# Reading an antibody interface on an ASCH domain-containing protein

The starting design is an antibody Fv modelled against an ASCH domain-containing protein from unclassified Candidatus Gracilibacteria. All structures and binding outcomes here are computed, and none has been tested experimentally.

Target: MRTYLLNVQEPYKTFILNGEKTFEGRLNKGKFAEMKVGDFLKLENTREKFEIISKNIFANFSKMMENLGFEKVIPDAESIDDAVNNVYYKFYSPEDEKKFGVVAIEIKKI

Starting design: VH: QVQLVQSGAEVKKPGASVKVSCKASGYNVANWPLHWVRQAPGQGLEWMGRIVLNSGDTKYAPRLQDRVTMTRDTSTSTVYMELSSLRSEDTAVYYCASGEEVMEYWGQGTTVTVSS VL: DVVMTQSPLSLPVTLGQPASISCKSSQSLLYSNGIERFNWFQQRPGQSPRRLIYQASKRSPGVPDRFSGSGSGTDFTLKISRVEAEDVGVYYCLQNYFGLYLFGQGTRLEIK

Backbone model:
Amino acid sequence: MRTYLLNVQEPYKTFILNGEKTFEGRLNKGKFAEMKVGDFLKLENTREKFEIISKNIFANFSKMMENLGFEKVIPDAESIDDAVNNVYYKFYSPEDEKKFGVVAIEIKKI
Amino acid sequence: QVQLVQSGAEVKKPGASVKVSCKASGYNVANWPLHWVRQAPGQGLEWMGRIVLNSGDTKYAPRLQDRVTMTRDTSTSTVYMELSSLRSEDTAVYYCASGEEVMEYWGQGTTVTVSS
Amino acid sequence: DVVMTQSPLSLPVTLGQPASISCKSSQSLLYSNGIERFNWFQQRPGQSPRRLIYQASKRSPGVPDRFSGSGSGTDFTLKISRVEAEDVGVYYCLQNYFGLYLFGQGTRLEIK
């Protein structure tokens, strides 16, 4: 059972803290590939702690959001395409998305 | 060919509630946010909130959040907007709007008249 | 509180002449990721609103190229290069501010 420290950019950090964003989507590599159900998350500069309650792997961000509901991942997105092109692809390349795939981690506030 | 078809006009007394429906048809509408926007006579557009048909997730304008409720029926692809504790200033045309890009498609509007 | 301010509120235009409508947000629309979530709508008399522009500058399908949008941050502009009779109506800007949607008060365009 491990606790991971995450740095999440605004506004998504606030969305996690207020319960609007219940899934964190990342490339399926590094510590995100290692996370397991029952592990914990802490956000930098906060007191809140979250439990990982599910983990799902997808070929890409579009598939992830089709399956989970994009509003639970990127609450201010106007559509799946908006979330992919204007949020995810600002941080991740399509080449890396293809190489690693995507992991979605469902979190619950403790 | 996305279509949003709304329920018919309503006349209500102050203090009552009104429930307006919006039936969506077309490709992939279940994953799109469906917005409710109202327009009082001679006034501009006011965003009321949105619901995602598939998940039922809602977000409301802060000014209305205590009186508005949005629900859906996925089997009929229909969204409902209910506004409670009606006042004369709630007299307006109520529109639903949705799309992959924000508010790309609009319903025909539903007139709600609140009068004593 | 974010406020959207349109100018002018009334815009009489001679047929065939250009028109320009400004919308200003009291807060910047730019996130850390640089997203522009700004839209323009047209409402012809007696009709439902119609989206003209999304993402500040992209025309919706079927919107004539005489309509163009520009701007970033707090200042956005809708331009009509040559006003036609069918352009009569009210124009609204719309901002998506962190998932809350805010309309401008509208600009009434009329042929003089």
């Amino acid at each position: 059972m491990r606790t991971y420290l995450l740095n999440v950019q605004e506004p998504y950090k606030t969305f996690i803290l207020n319960g609007e964003k219940t899934f964190e989507g990342r490339l399926n590599k590094g510590k995100f590939a290692e996370m397991k159900v029952g592990d914990f998350l802490k956000l930098e500069n906060t007191r809140e702690k979250f439990e990982i309650i599910s983990k799902n792997i997808f070929a890409n961000f579009s598939k992830m959001m089709e399956n989970l509901g994009f509003e639970k991942v990127i609450p201010d997105a106007e559509s799946i395409d908006d979330a992919v092109n204007n949020v995810y692809y600002k941080f991740y390349s399509p080449e890396d998305e293809k190489k690693f795939g995507v992991v979605a981690i469902e979190i619950k506030k403790i | 060919q996305v279509q949003l078809v709304q329920s018919g006009a309503e006349v209500k007394k102050p203090g009552a509630s009104v429930k307006v429906s919006c039936k969506a048809s077309g490709y992939n509408v279940a994953n799109w946010p469906l917005h409710w926007v109202r327009q009082a006579p001679g006034q501009g557009l006011e965003w009321m909130g949105r619901i995602v048909l598939n998940s039922g997730d809602t977000k409301y304008a802060p000014r209305l959040q205590d009186r508005v409720t949005m629900t859906r029926d996925t089997s009929t692809s229909t969204v409902y907007m209910e506004l409670s504790s009606l006042r004369s200033e709630d007299t307006a045309v109520y529109y639903c709007a949705s799309g992959e890009e924000v508010m790309e498609y609009w319903g025909q509007g539903t007139t709600v008249t609140v009068s004593s | 509180d974010v406020v959207m301010t349109q100018s002018p509120l009334s815009l009489p235009v001679t047929l065939g002449q250009p028109a320009s409508i400004s919308c200003k947000s009291s807060q910047s629309l730019l996130y850390s990721n640089g997203i522009e979530r700004f839209n323009w709508f047209q409402q012809r008399p007696g009709q439902s609103p119609r989206r003209l522009i999304y993402q500040a500058s992209k025309r919706s399908p079927g919107v004539p190229d005489r309509f163009s949008g520009s701007g970033s941050g707090t200042d956005f502009t809708l331009k009509i290069s040559r006003v036609e009779a069918e352009d009569v109506g009210v124009y609204y800007c719309l901002q998506n501010y962190f998932g809350l949607y805010l309309f401008g008060q509208g600009t009434r365009l009329e042929i003089k």

H: and L: mark the antibody's heavy and light chains, each numbered sequentially, and unprefixed residues belong to the target.

The Fv sits over an acidic loop running from Pro75 to Ser79 and the helices beside it. The light chain meets Asp76, Glu78 and Asp82, with Pro11, Asn86, Lys90 and Phe91 alongside. The heavy chain reaches Glu20, Phe70, Glu71 and the stretch from Glu78 to Asp81.

Each round is compared with the template, the best design so far. Replacements carry forward only when predicted to improve on it.

## Round 1

Q: H:Arg50 grazes Glu71 and Pro75, while L:Arg37 forms salt bridges with Asp76 and Asp82. How is H:R50S/L:R37H predicted to fare?

A: Far worse, with no reliable binding pose. Removing two positive charges facing an acidic surface may be responsible, but this round cannot apportion the loss.

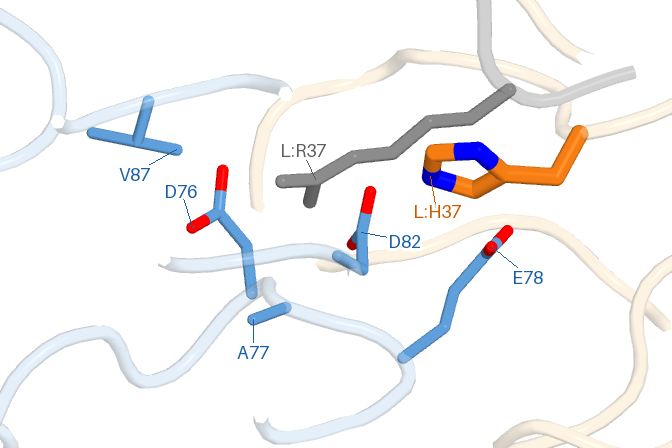
L:R37H near Asp76, Glu78 and Asp82, with the old side chain gray, the new one orange and target residues blue. Only one of the repeated predictions is pictured each time, with dashes for its possible hydrogen bonds; only those that persist from model to model count as bonds in the text.

## Round 2

Q: L:Tyr101 lightly brushes Ala77 and Glu78. Is the predicted effect of L:Y101F on affinity enhancing, neutral or detrimental?

A: Neutral. Phenylalanine rests against Glu78, suggesting that the hydroxyl is dispensable in this template.

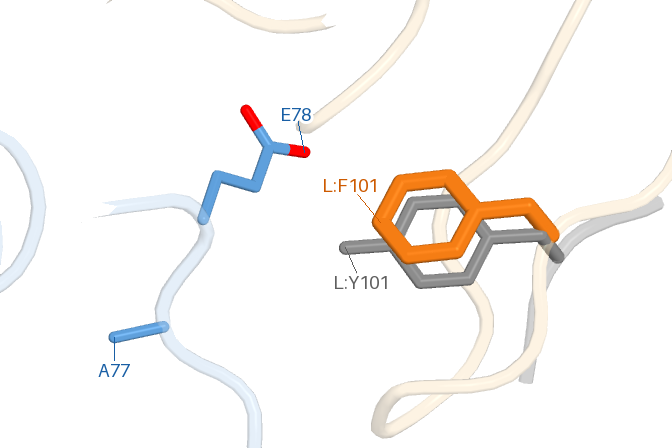
L:Y101F beside Ala77 and Glu78.

## Round 3

Q: H:Val102 lies against Glu78. Is H:V102A predicted to be the better binder?

A: No, it is comparable. Alanine's backbone and L:Tyr101 both hydrogen-bond to Glu78, while L:Arg37 loses some of its contact with the loop. These changes may cancel out.

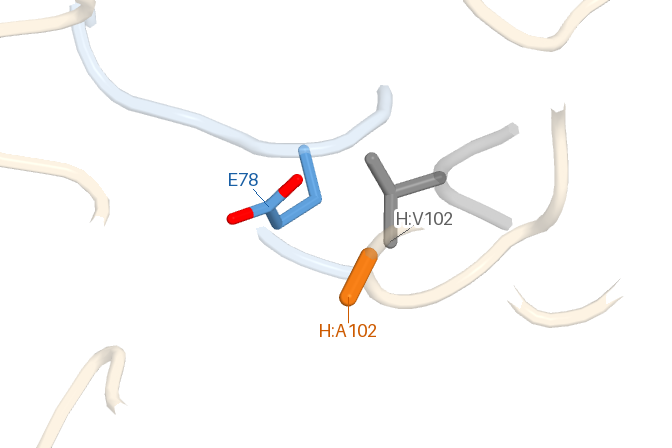
H:V102A beside Glu78.

## Round 4

Q: Besides its salt bridges, L:Arg37 hydrogen-bonds to the Asp76 backbone and leans on Glu78. How does L:R37H alone fare in the prediction?

A: Far worse, again without a dependable pose, so this replacement suffices for a loss like that in round 1. Histidine is shorter and mostly uncharged, and probably cannot bridge the two aspartates.

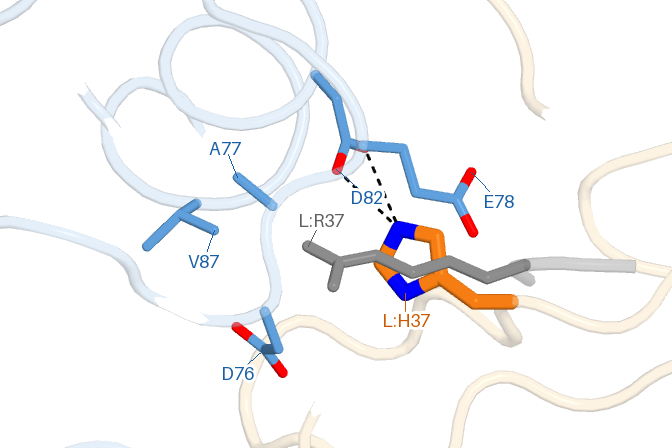
L:R37H among Asp76, Glu78, Asp82 and Val87.

## Round 5

Q: L:Asn33 hydrogen-bonds to the Asn86 backbone and touches Lys90 and Phe91. How would you classify the computed effect of L:N33D?

A: Strongly detrimental, and the complex cannot be modelled with confidence. Aspartate lacks the amide donor and brings negative charge near Asp82, which this template may be unable to accommodate.

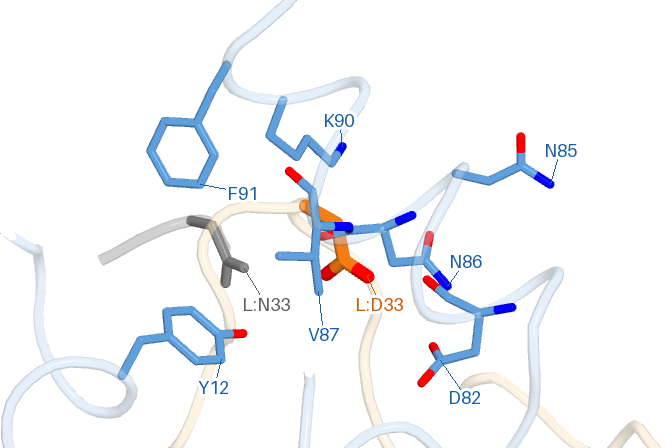
L:N33D, laid onto the earlier design's pose, near Asp82, Asn86, Lys90 and Phe91.

## Round 6

Q: H:Glu100 hydrogen-bonds to Ser79 through its backbone, but its side chain lies against the like-charged Asp81. Is H:E100K expected to bind better?

A: Yes, and it becomes the template. Lysine keeps the backbone bond and forms a salt bridge with Asp81. Turning repulsion into attraction is the likely source of the gain.

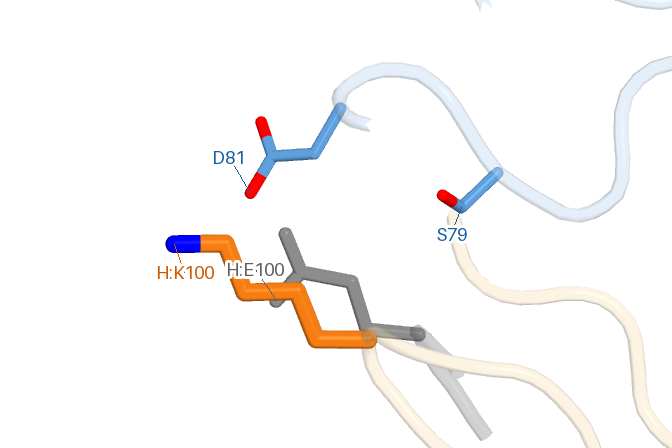
H:E100K beside Ser79 and Asp81.

## Round 7

Q: H:Asp57 rests against Glu71. How is H:D57N predicted to compare with the new template?

A: It fares better and joins H:E100K in the template. Asparagine keeps the contact and adds a hydrogen bond to Glu71, while the L:Asn33 backbone gains one to Lys90. A neutral donor plausibly suits the glutamate better than another acid does.

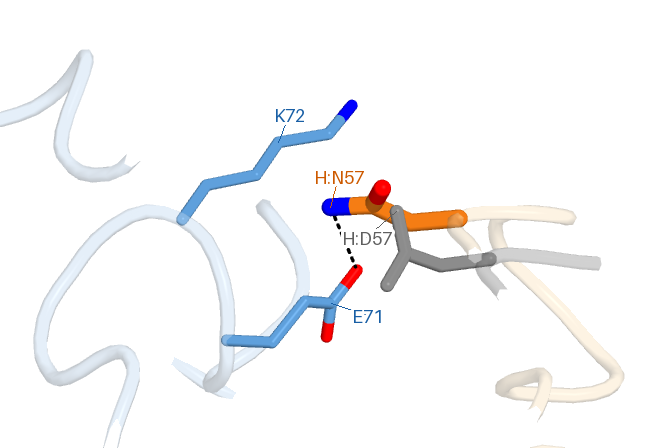
H:D57N beside Glu71 and Lys72.

## Round 8

Q: L:Ser32 has no consistent target contact in this template. Is L:S32G computed to help, hurt or make no difference?

A: It makes little difference. Glycine skims Pro11, and the L:Asn33 bond to Lys90 disappears. The serine side chain seems to contribute little.

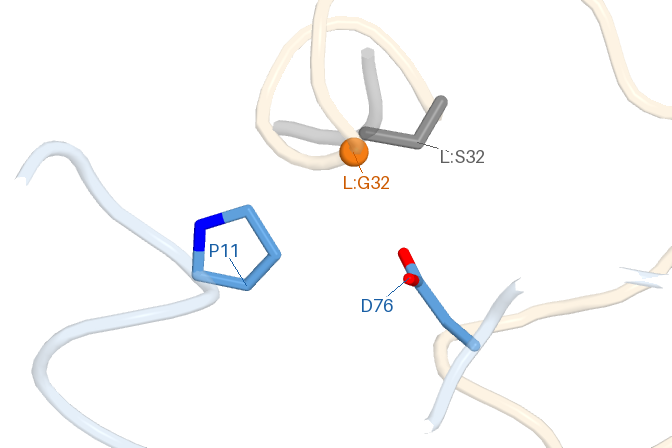
L:S32G near Pro11 and Asp76.

## Round 9

Q: L:Arg37 still pairs with Asp76 and Asp82. Is L:R37Q predicted to improve binding?

A: No, it is far worse. Glutamine touches Glu78 and hydrogen-bonds to Asp82, but both salt bridges are gone. Taken with histidine, this suggests that polarity cannot substitute for arginine's charge and reach.

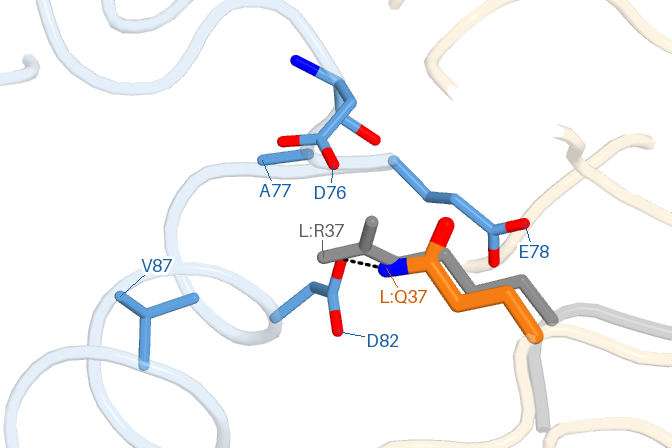
L:R37Q among Asp76, Glu78 and Asp82.

## Round 10

Q: The ring of L:Tyr31 lies against Pro11. How does L:Y31H fare in the model?

A: About equally. Histidine gives up Pro11 and only brushes Asp76, so the ring's contact with the proline appears expendable.

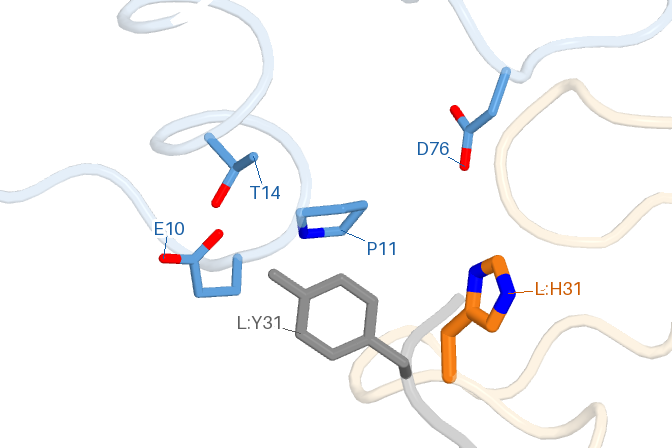
L:Y31H near Pro11, Thr14 and Asp76.

## Round 11

Q: L:Tyr31 touches Pro11, and L:Asn33 hydrogen-bonds with Asn86 and Lys90. What is the predicted effect of L:Y31P/L:N33D?

A: Neutral. Proline makes no lasting contact, aspartate touches Asn86 close to the like-charged Asp82, and L:Arg37 loses its salt bridge to Asp76. The contacts do not explain why this is tolerated. Both the template and L:31 differ from round 5, so the cost of aspartate apparently depends on context.

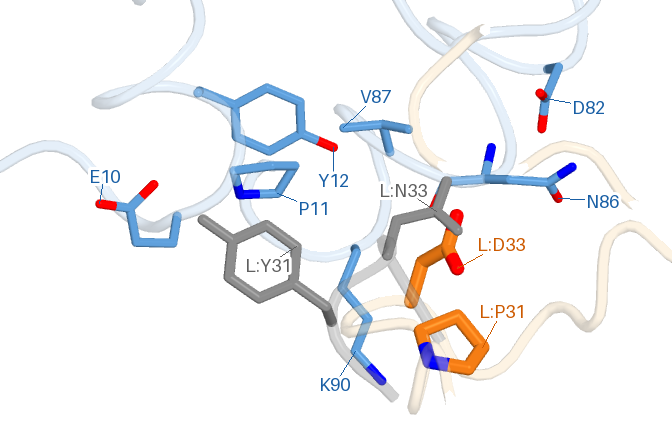
L:Y31P/L:N33D near Pro11, Asp82, Asn86 and Lys90.

## Round 12

Q: H:Arg50 makes only glancing contact with Glu71 and Pro75. Is H:R50H the better binder by prediction?

A: No, it is comparable. Histidine has no stable target contact, which suggests that this arginine supplies little.

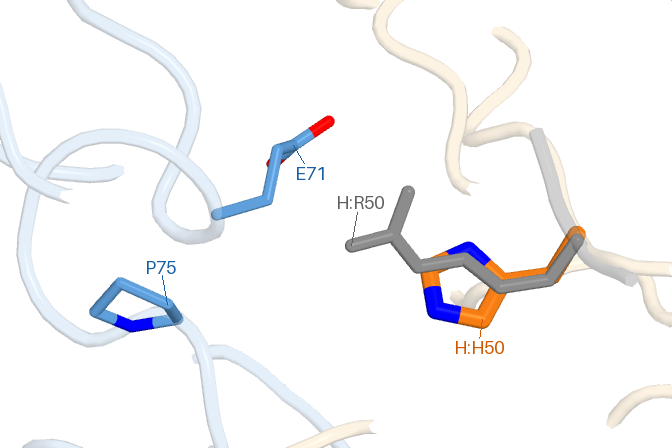
H:R50H near Glu71 and Pro75.

## Round 13

Q: The template retains L:Tyr31 against Pro11 and L:Asn33 bonded to Asn86 and Lys90. How is L:Y31F/L:N33T expected to fare?

A: About equally. Phenylalanine finds no regular partner, and threonine settles against Val87. Either that contact offsets the lost ones, or they matter little in this template.

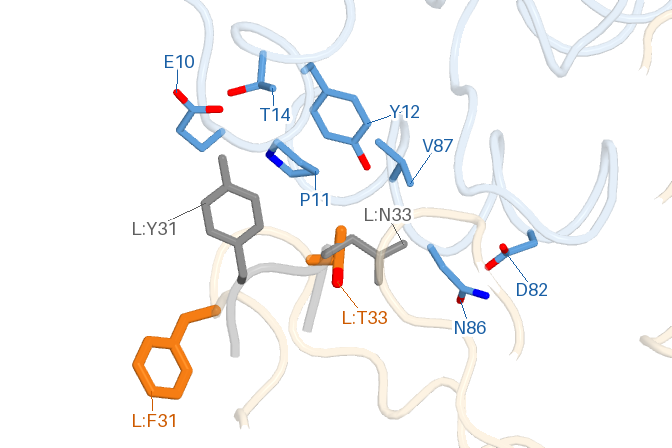
L:Y31F/L:N33T near Pro11, Asn86 and Val87.

## Round 14

Q: H:Glu101 sits near the like-charged Asp81, and L:Asn96 hydrogen-bonds to Glu78 and the Asp76 backbone. How would you classify the predicted effect of H:E101Q/L:N96K?

A: Strongly detrimental. Glutamine loses touch with the target. Lysine forms a salt bridge with Glu78 and bonds to the backbone from Pro75 to Ala77, but L:Arg37 no longer nestles against Asp76 and Glu78. The lysine may crowd that arginine, although neither replacement is tested alone.

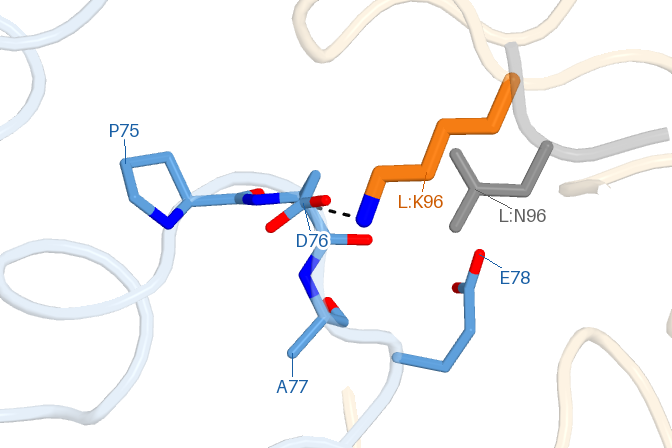
L:N96K beside Pro75, Asp76, Ala77 and Glu78.

## Round 15

Q: H:Arg50 remains in faint contact with Glu71 and Pro75. Is H:R50K predicted to bind better?

A: No, about the same. Lysine just reaches Pro75 and Ala77. As with histidine, the position seems too loosely engaged to matter much.

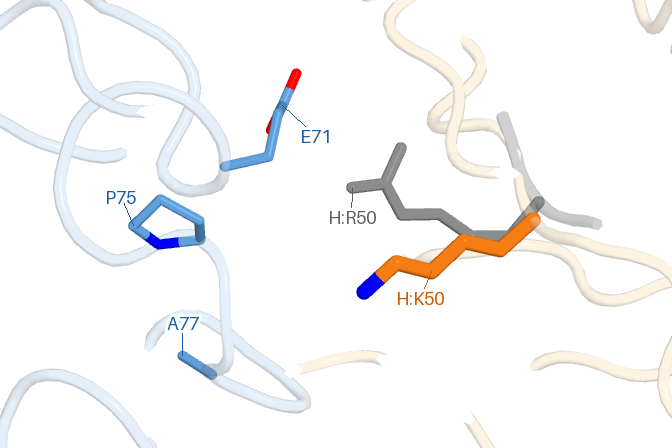
H:R50K near Glu71, Pro75 and Ala77.

## Round 16

Q: L:Gly99 grazes Pro75 and Asp76. How does L:G99N fare computationally?

A: About equally. Asparagine meets Phe15 and Asp76 and hydrogen-bonds to Glu20 and the Pro75 backbone. Losses elsewhere, including H:Asn31 against Ile80, may offset these additions.

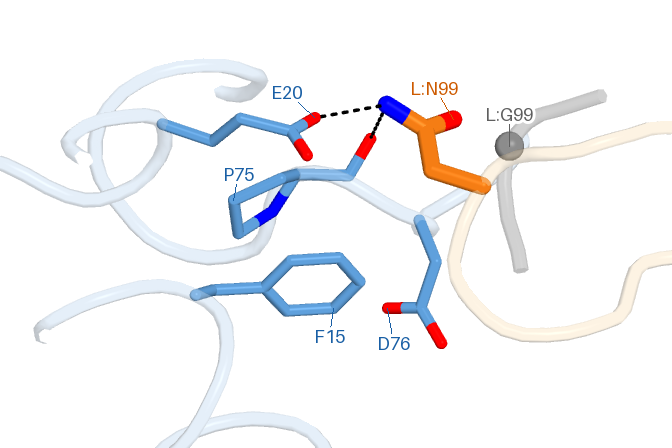
L:G99N among Phe15, Glu20, Pro75 and Asp76.

## Round 17

Q: H:Pro33 rests on Phe70, and L:Ile35 on Asn86. Is the predicted effect of H:P33A/L:I35L enhancing, neutral or detrimental?

A: Strongly enhancing, and both replacements are kept. The pose shifts: alanine touches Glu78 and forms a backbone-to-backbone hydrogen bond with it, H:His35 also bonds to Glu78, and H:Trp32 meets Ser79. Leucine stays against Asn86. Replacing proline frees a backbone NH, which could explain the new fit, but the two replacements' contributions are not separated.

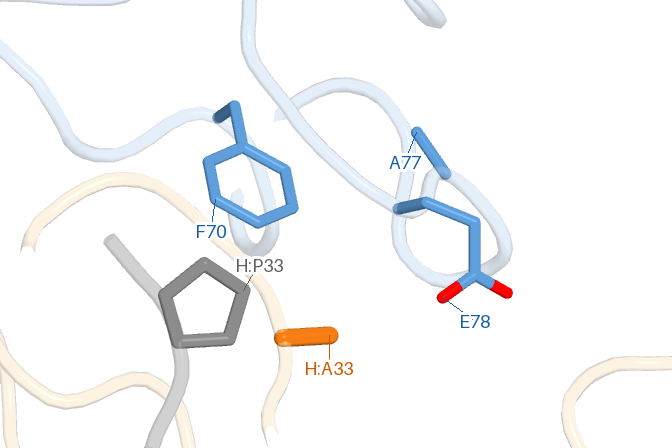
H:P33A near Phe70, Ala77 and Glu78.

## The final design

The best design carries H:P33A/H:D57N/H:E100K/L:I35L. Its interface is modelled with confidence, and it is predicted to bind far better than the start.

Final design: VH: QVQLVQSGAEVKKPGASVKVSCKASGYNVANWALHWVRQAPGQGLEWMGRIVLNSGNTKYAPRLQDRVTMTRDTSTSTVYMELSSLRSEDTAVYYCASGKEVMEYWGQGTTVTVSS VL: DVVMTQSPLSLPVTLGQPASISCKSSQSLLYSNGLERFNWFQQRPGQSPRRLIYQASKRSPGVPDRFSGSGSGTDFTLKISRVEAEDVGVYYCLQNYFGLYLFGQGTRLEIK

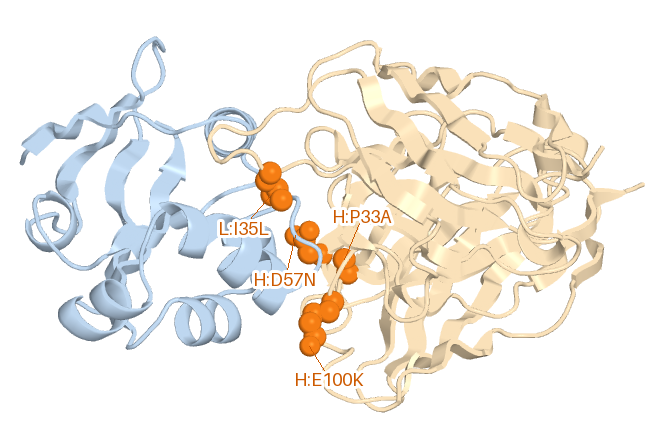
The final complex, with the target pale blue, the binder pale orange and side chains that differ from the start as orange spheres.

## What this target wants

The predictions favor positive charge placed precisely against the target's aspartates: arginine at L:37 for Asp76 and Asp82, and lysine at H:100 for Asp81. Beside Glu71, neutral asparagine at H:57 is preferred to aspartate.

Glu78 is a hub in the final model, hydrogen-bonded by the H:Ala33 backbone, H:His35 and L:Tyr101. Alanine at H:33 and leucine at L:35 are favored as a pair. L:31, L:32, L:99, L:101, H:50 and H:102 tolerate some variation without a predicted gain.

The predictions argue against histidine or glutamine at L:37, acids facing Glu71 or Asp81 from H:57 or H:100, and the H:E101Q/L:N96K combination. Aspartate at L:33 is a risk that depends on its surroundings. Even on this acidic surface, an added positive charge or extra hydrogen bonds do not guarantee better predicted binding.